Side-chain recognition between a minibinder and the chaperone Skp

The surface of Skp that the binder covers is helical, with a strip of leucine, phenylalanine and alanine side chains running among charged and polar ones, many of them glutamates. The binder, a 93-residue miniprotein, meets it mainly with its third helix, helped by the preceding loop and by helix 4.

Target sequence: MKKWLLAAGLGLALATSAQAADKIAIVNMGSLFQQVAQKTGVSNTLENEFKGRASELQRMETDLQAKMKKLQSMKAGSDRTKLEKDVMAQRQTFAQKAQAFEQDRARRSNEERGKLVTRIQTAVKSVANSQDIDLVVDANAVAYNSSDVKDITADVLKQVK

Starting binder sequence: SREELARNRESMRAIIAGLPGPEREEMRRLVEQAYDRAEELLARGVQGYRAILYSVAIQVGAARFQLGPTSPPEARQQILQALRERLEELRAV

A model of the two together, with the target as the first chain:
């Protein structure tokens, strides 16, 4: 108790002792994920990884379209039959490469997203431990929080490596 | 870049305008929404959308070879579904 309470002439204010409470913080997970993805350059990595393959496929589309247009003006004969066979082969190659492109793109995107989630979770744990925080909740998942609830988004962003 | 995005958008419009069949307008709507989202992401400095746009461009270009006057409805629906999935991916970026 504080030392001036000995002057007992004052009306007694009941001091309610503050009980230790679980410390709760919020984090804006959507904002954090976007900023971490930009900070780490992962998006540039994925774009650069697929740019060349996408350009190859677009060139194949252009070449294929030109051949198909040429076929429309050709008379029946051995030249037309030869170009038809070439078009059929190129359509099959295009379909195979386009499917592989999409499968690889989707897989690589999921891999990089997973890495970012792990890095964010590690940083959240680090910040929570250093600040004695027991629970961190996504700011968009709560119906209400007071101005007393700590927002650790900026601290977490600084910790992400 | 903004210039590259705008150029690619105009290329998609030109391809779609030349496609046959009743699903052309839905394809146009999906692709316009994809590019609207990509412009929004570009304006915010967000990256990660360009690889998805490569898939959009490939699907639209493929439509020229998969759609004709007698194409079955299944071919058109497969292209539309792939475009819907890419739009959802862009929205999640």
């Amino acid at each position: 108790m504080k030392k001036w309470l000995l002057a007992a002439g004052l009306g007694l204010a009941l001091a309610t002792s503050a009980q230790a409470a679980d410390k709760i913080a919020i984090v804006n997970m959507g904002s954090l994920f976007q900023q971490v993805a930009q900070k780490t350059g992962v998006s540039n990595t994925l774009e650069n990884e697929f740019k060349g393959r996408a350009s190859e496929l677009q060139r194949m589309e252009t070449d294929l379209q030109a051949k198909m247009k040429k076929l429309q003006s050709m008379k029946a004969g051995s030249d037309r039959t030869k170009l038809e066979k070439d078009v059929m082969a190129q359509r099959q190659t295009f379909a195979q490469k386009a499917q592989a492109f999409e499968q690889d793109r989707a897989r690589r995107s999921n891999e990089e997203r997973g890495k970012l989630v792990t890095r964010i979770q590690t940083a959240v744990k680090s910040v929570a431990n250093s600040q004695d925080i027991d629970l961190v909740v996504d700011a968009n998942a709560v119906a209400y929080n007071s101005s007393d609830v700590k927002d650790i988004t900026a601290d977490v962003l600084k910790q992400v490596k | 870049s903004r210039e590259e995005l705008a150029r690619n958008r105009e290329s998609m419009r030109a391809i779609i305008a030349g496609l046959p069949g009743p699903e052309r307008e839905e394809m146009r709507r999906l692709v316009e929404q994809a590019y609207d989202r990509a412009e929004e992401l570009l304006a915010r400095g967000v990256q990660g959308y360009r690889a998805i746009l490569y898939s959009v461009a490939i699907q639209v270009g493929a439509a020229r070879f998969q759609l004709g006057p007698t194409s079955p409805p299944e071919a058109r629906q497969q292209i539309l579904q792939a475009l819907r999935e890419r739009l959802e991916e862009l929205r999640a970026v």

All structures and outcomes here are computed rather than measured, with each sequence change judged by the score of a predicted interface. Each design is made from, and compared with, the best sequence up to that point, called the parent sequence.

1. With G61R, in helix 3, predicted affinity rises. The glycine only grazes target E61, whereas the arginine forms a salt bridge with that glutamate and lies against both it and target Q58. The gain probably comes from placing a long, positive side chain opposite an acidic residue. Nearby, binder I58 picks up target A98, while binder Q47 loses a backbone hydrogen bond to target S43. G61R is carried forward.

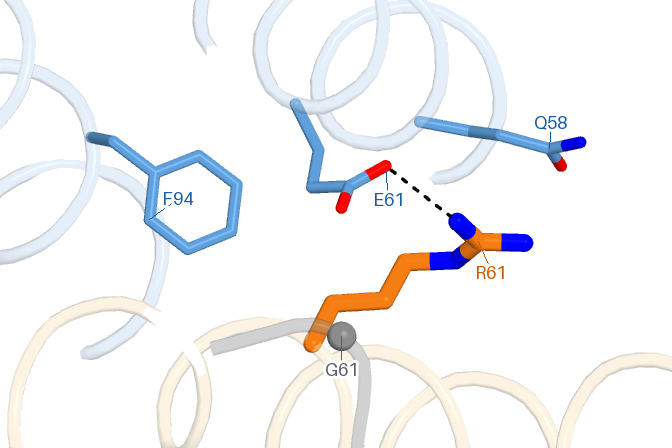
G61R beside target Q58, E61 and F94, with the old side chain in gray, the new one in orange and target residues in blue. Dashes in these pictures mark polar contacts in a single prediction; a bond that most other predictions lack is treated as absent in the text.

2. The double replacement A51D/F65V gives a predicted gain. Binder A51 already rests against target R105; the aspartate adds a salt bridge to it and also reaches target L46. At binder position 65, the smaller valine keeps the phenylalanine's contacts with target E61, L64, Q65, M68 and F94, along with the backbone hydrogen bond to target R91. Binder S55 gives up its hydrogen bond to target R105. The new charge pair is a plausible cause, but neither replacement is tested alone. Both enter the parent sequence.

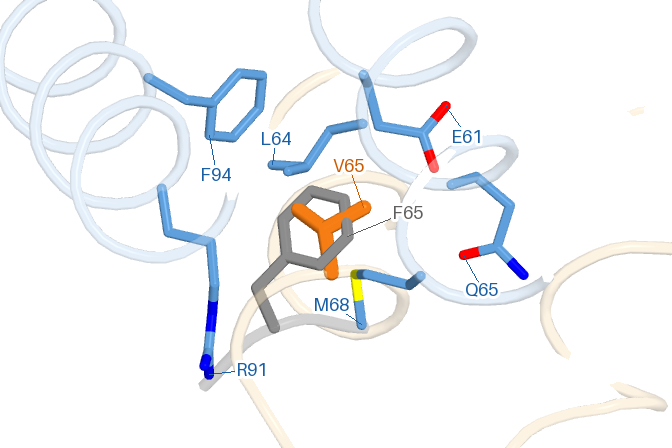
F65V among target E61, L64, Q65, M68, R91 and F94.

3. Q47P/V56F leaves predicted binding about the same. In the binder's loop, proline exchanges the glutamine's hydrogen bond to target N44 for contact with target S43, perhaps an even trade. Binder position 56 has no lasting contact with Skp as either valine or phenylalanine. Neither replacement is kept.

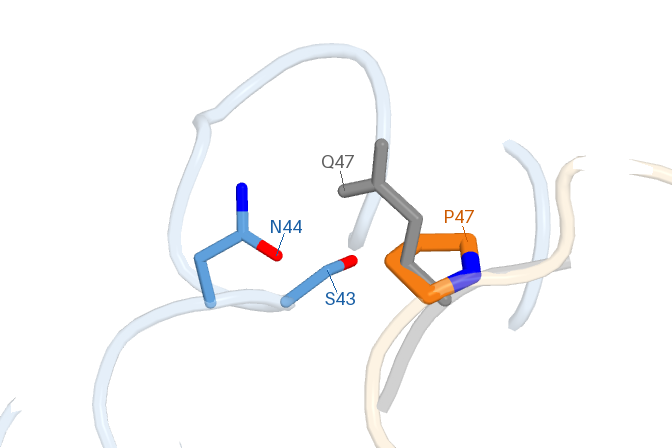
Q47P with target S43 and N44.

4. R50M, near the start of helix 3, is level with the parent sequence by the score. The arginine both lies against target E47 and forms a salt bridge with it, and methionine preserves only the nonpolar contact. This salt bridge therefore seems to contribute little, as is common for ion pairs that compete with water. The parent sequence stays as it is.

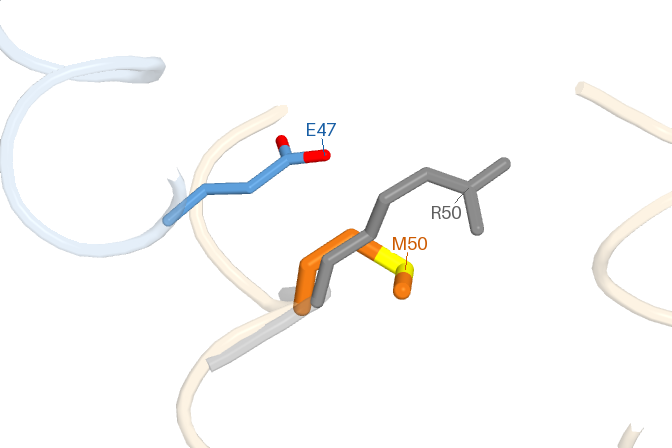
R50M next to target E47.

5. Predicted affinity holds steady with N8M. The position is in helix 1, and neither asparagine nor methionine engages the target consistently. Backbone hydrogen bonds appear between binder residues 48 to 50 and target E47, but they bring no evident benefit, and the replacement is set aside.

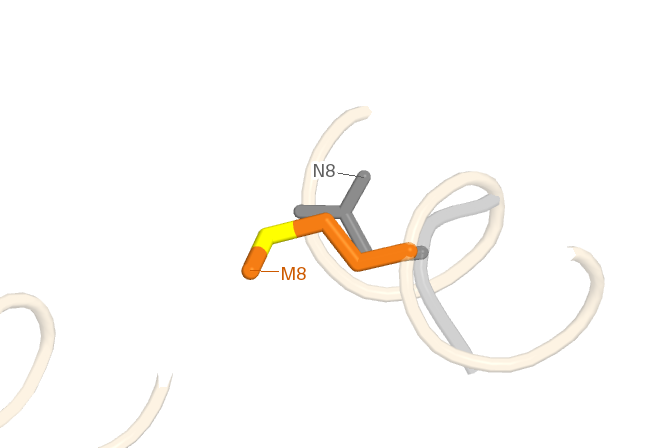
N8M, with no target residue near enough to be drawn.

6. With Q47H/S55R, predicted affinity falls steeply. The histidine loses the hydrogen bond to target N44 and lies against target Q34. In helix 3, the small serine hydrogen-bonds to target E102 and touches target R105, while the arginine forms a salt bridge with E102 and reaches target A106. The binder shifts on the surface: its R50 and Y54 no longer rest on target E47, and its D51 leaves target L46. A bulky cation may fit poorly beside target R105, although the histidine could share the blame. The design is dropped, despite its new salt bridge.

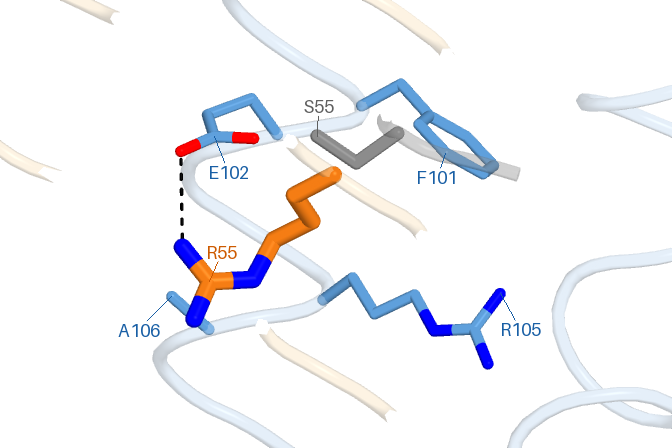
S55R with target F101, E102, R105 and A106.

7. G48P/R50M is superior by the score. Methionine again keeps contact with target E47 without the salt bridge. Binder G48 only brushes target S43, and the proline has no stable target contact, but the adjacent binder Y49 now settles against S43, while binder Q47 loses its hydrogen bond to target N44. Since R50M alone is neutral in design 4, the gain points to the proline, by itself or together with the methionine. Proline restricts the backbone far more than glycine does, and it may hold the loop in a suitable shape. Both replacements are carried forward.

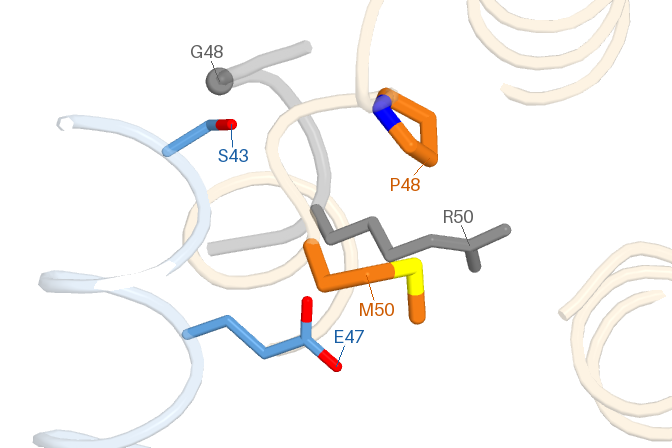
G48P and R50M with target S43 and E47.

8. Q47K/Y54E produces no clear change in predicted binding. Binder Y54, in helix 3, spans target E47, F50, K51, A54 and F101, and glutamate retains only K51 and A54. In the loop, where the glutamine makes only glancing contact, lysine hydrogen-bonds to target N44 and forms a salt bridge with target E47. Binder Y49 also gains target V42 and L46. A better-attached loop may be offsetting the loss of the aromatic ring, though the two effects are not separated. The parent sequence is retained.

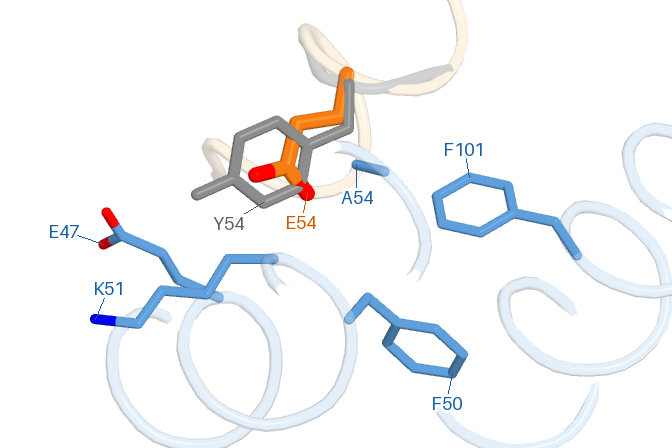
Y54E with target E47, F50, K51, A54 and F101.

9. R86F, in helix 4, brings neither a predicted gain nor a loss. The arginine pairs with target E102 but also sits close to the like charge of target R105. Phenylalanine removes both the attraction and the repulsion and simply lies against E102, while binder S55 regains its hydrogen bond to target R105. These effects appear to cancel, and the arginine stays.

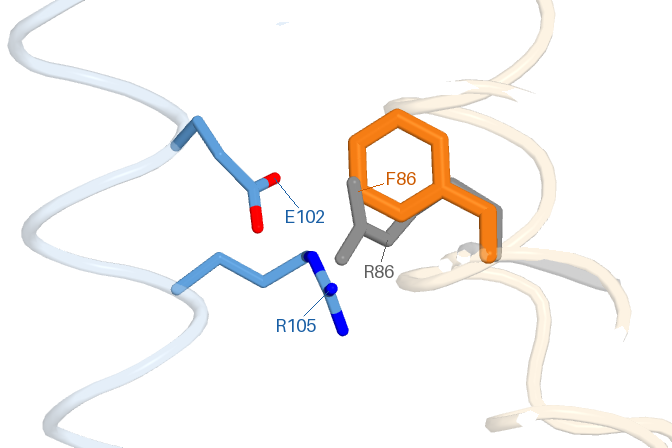
R86F near target E102 and R105.

10. Predicted binding is weaker with Y49I/Y54Q. Isoleucine scarcely reaches target S43, on which binder Y49 rests. Glutamine at binder position 54 keeps only faint contact with target E47, F50, K51 and F101. A flexible polar amide is probably a poor substitute for a ring that covers two target phenylalanines, and here the loop offers no new contacts in return. Either replacement may contribute to the loss, and neither is kept.

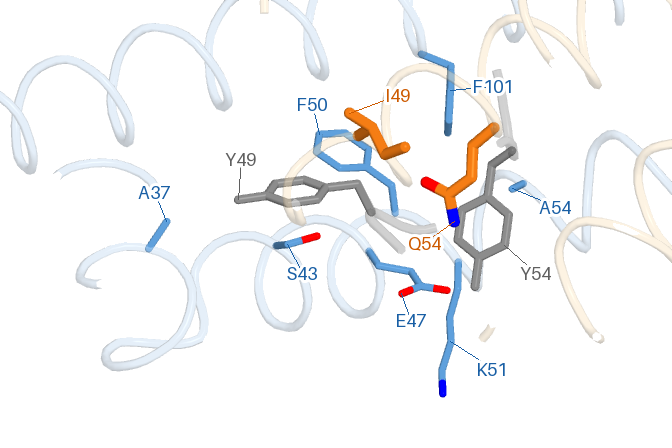
Y49I and Y54Q with target A37, S43, E47, F50, K51, A54 and F101.

11. Y49P roughly matches the parent sequence by the score. Proline gives up most of the tyrosine's contact with target S43, but binder Q47 moves against that serine and hydrogen-bonds to target E47, so the loop seems able to redistribute its contacts. Further along, binder A62 loses target F94 and binder V65 loses target Q65 and M68, with no apparent net cost. The tyrosine remains.

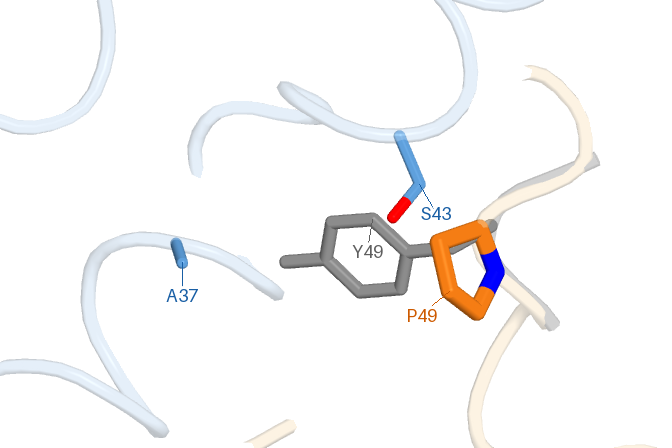
Y49P beside target A37 and S43.

12. With I52V/Y54F, predicted affinity is essentially unchanged. Binder position 52 only skims target R105 with either side chain. Phenylalanine at binder position 54 reproduces the tyrosine's contacts with target E47, F50, K51, A54 and F101, which suggests that the ring does the work and the hydroxyl is dispensable. The pair is not adopted.

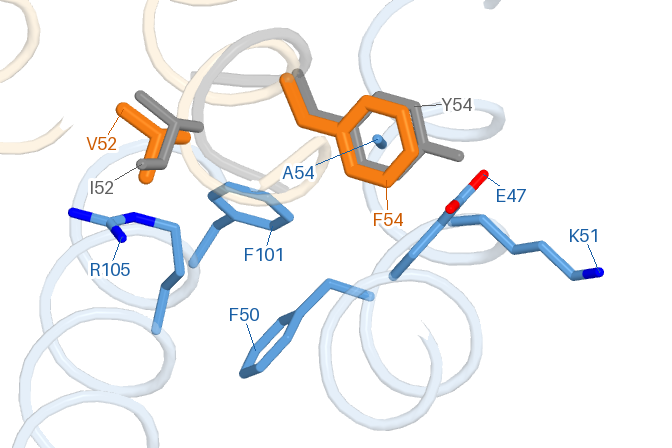
I52V and Y54F with target E47, F50, K51, A54, F101 and R105.

13. Y49P/Q66M makes little difference to predicted binding. The loop rearranges its contacts as in design 11. In helix 3, binder Q66 makes hydrogen bonds with target R91; methionine keeps the one from its own backbone and lays its side chain against target R91 and F94. Because Y49P is also neutral alone, this exchange of polar for nonpolar contact looks about even. The parent sequence stands.

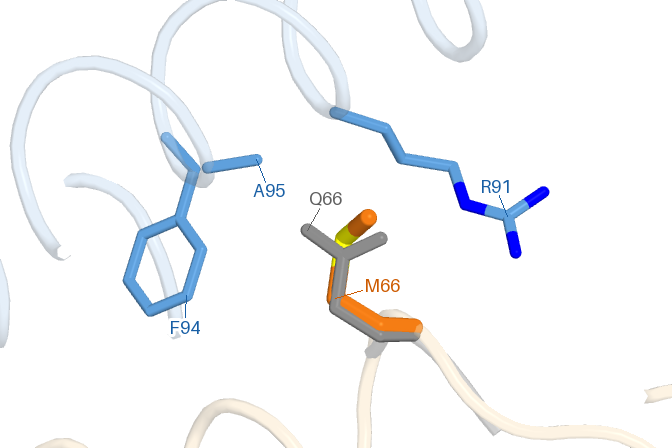
Q66M with target R91, F94 and A95.

14. S55E is neither superior nor inferior by the score. In place of the serine's hydrogen bond to target E102, glutamate forms a salt bridge with target R105 but brings its negative charge close to E102. Binder R86 also loses its salt bridge to that target glutamate. With opposite charges side by side on the target, the benefit from one is probably spent on the other. The serine is retained.

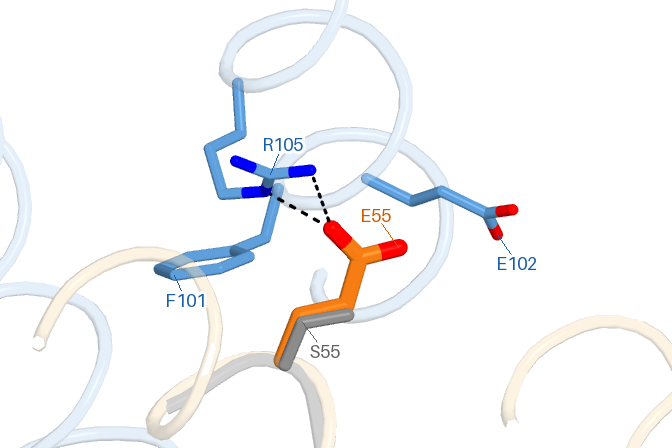
S55E with target F101, E102 and R105.

15. Y54K/Q66W results in a predicted loss. Lysine touches only target K51 and A54, giving up the tyrosine's contacts with target E47, F50 and F101. Tryptophan lies against target R91 and A95 but lacks the glutamine's hydrogen bonds to R91. Binder A62 and V65 lose the same contacts as in design 11, where that is tolerated. The missing ring at position 54 and the lost hydrogen bonds are thus likelier causes, though their shares are unknown. Neither replacement is kept.

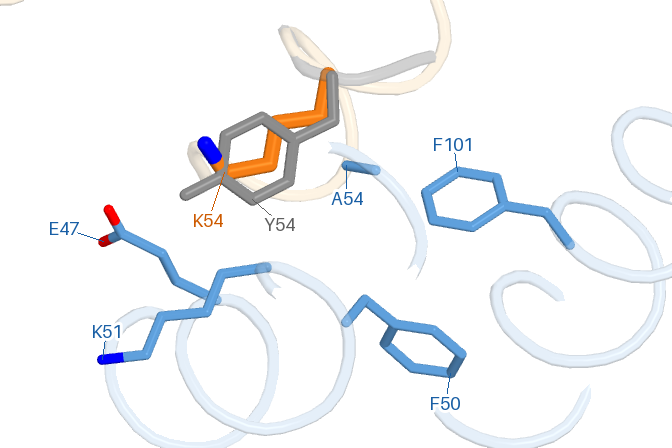
Y54K with target E47, F50, K51, A54 and F101.

The best sequence overall is that of design 7, which differs from the start by G48P/R50M/A51D/G61R/F65V. Its predicted binding is far stronger than that of the starting binder, and its interface is modelled with confidence.

Final binder sequence: SREELARNRESMRAIIAGLPGPEREEMRRLVEQAYDRAEELLARGVQPYMDILYSVAIQVRAARVQLGPTSPPEARQQILQALRERLEELRAV

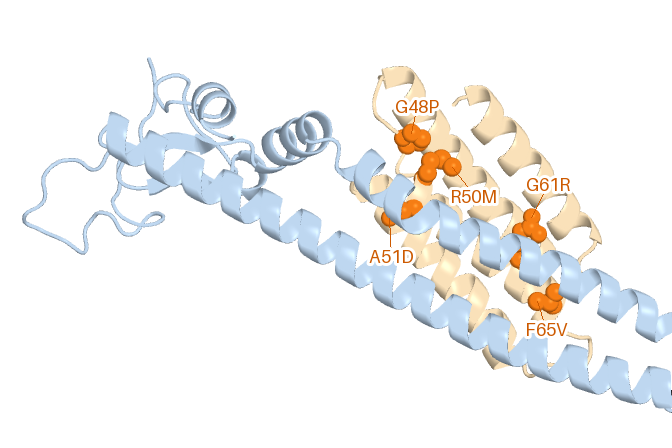
The whole final complex, with Skp in pale blue, the binder in pale orange and the side chains that differ from the start as orange spheres.

The predictions favor a binder whose third helix lays nonpolar side chains along the hydrophobic strip of Skp. An aromatic ring at binder position 54, tyrosine or phenylalanine, covers target F50 and F101. Binder I58 meets target L57, A98 and F101, binder A62 meets target F94, and valine at binder position 65 is enough to reach target L64 and M68. Beside this strip, the predictions favor complementary charges: arginine at binder position 61 against target E61, and aspartate at 51, tested only together with V65, against target R105. In the loop they favor proline at binder position 48, accompanied by methionine at 50.

Binder positions 47, 49, 66 and 86 each accept at least one quite different side chain with little predicted effect. A small serine suffices at binder position 55, between target E102 and R105, where glutamate adds nothing. The changes to avoid, each seen only in a double replacement, are arginine at 55 with histidine at 47, and a polar or charged side chain in place of the ring at 54 without compensating contacts such as those from the loop.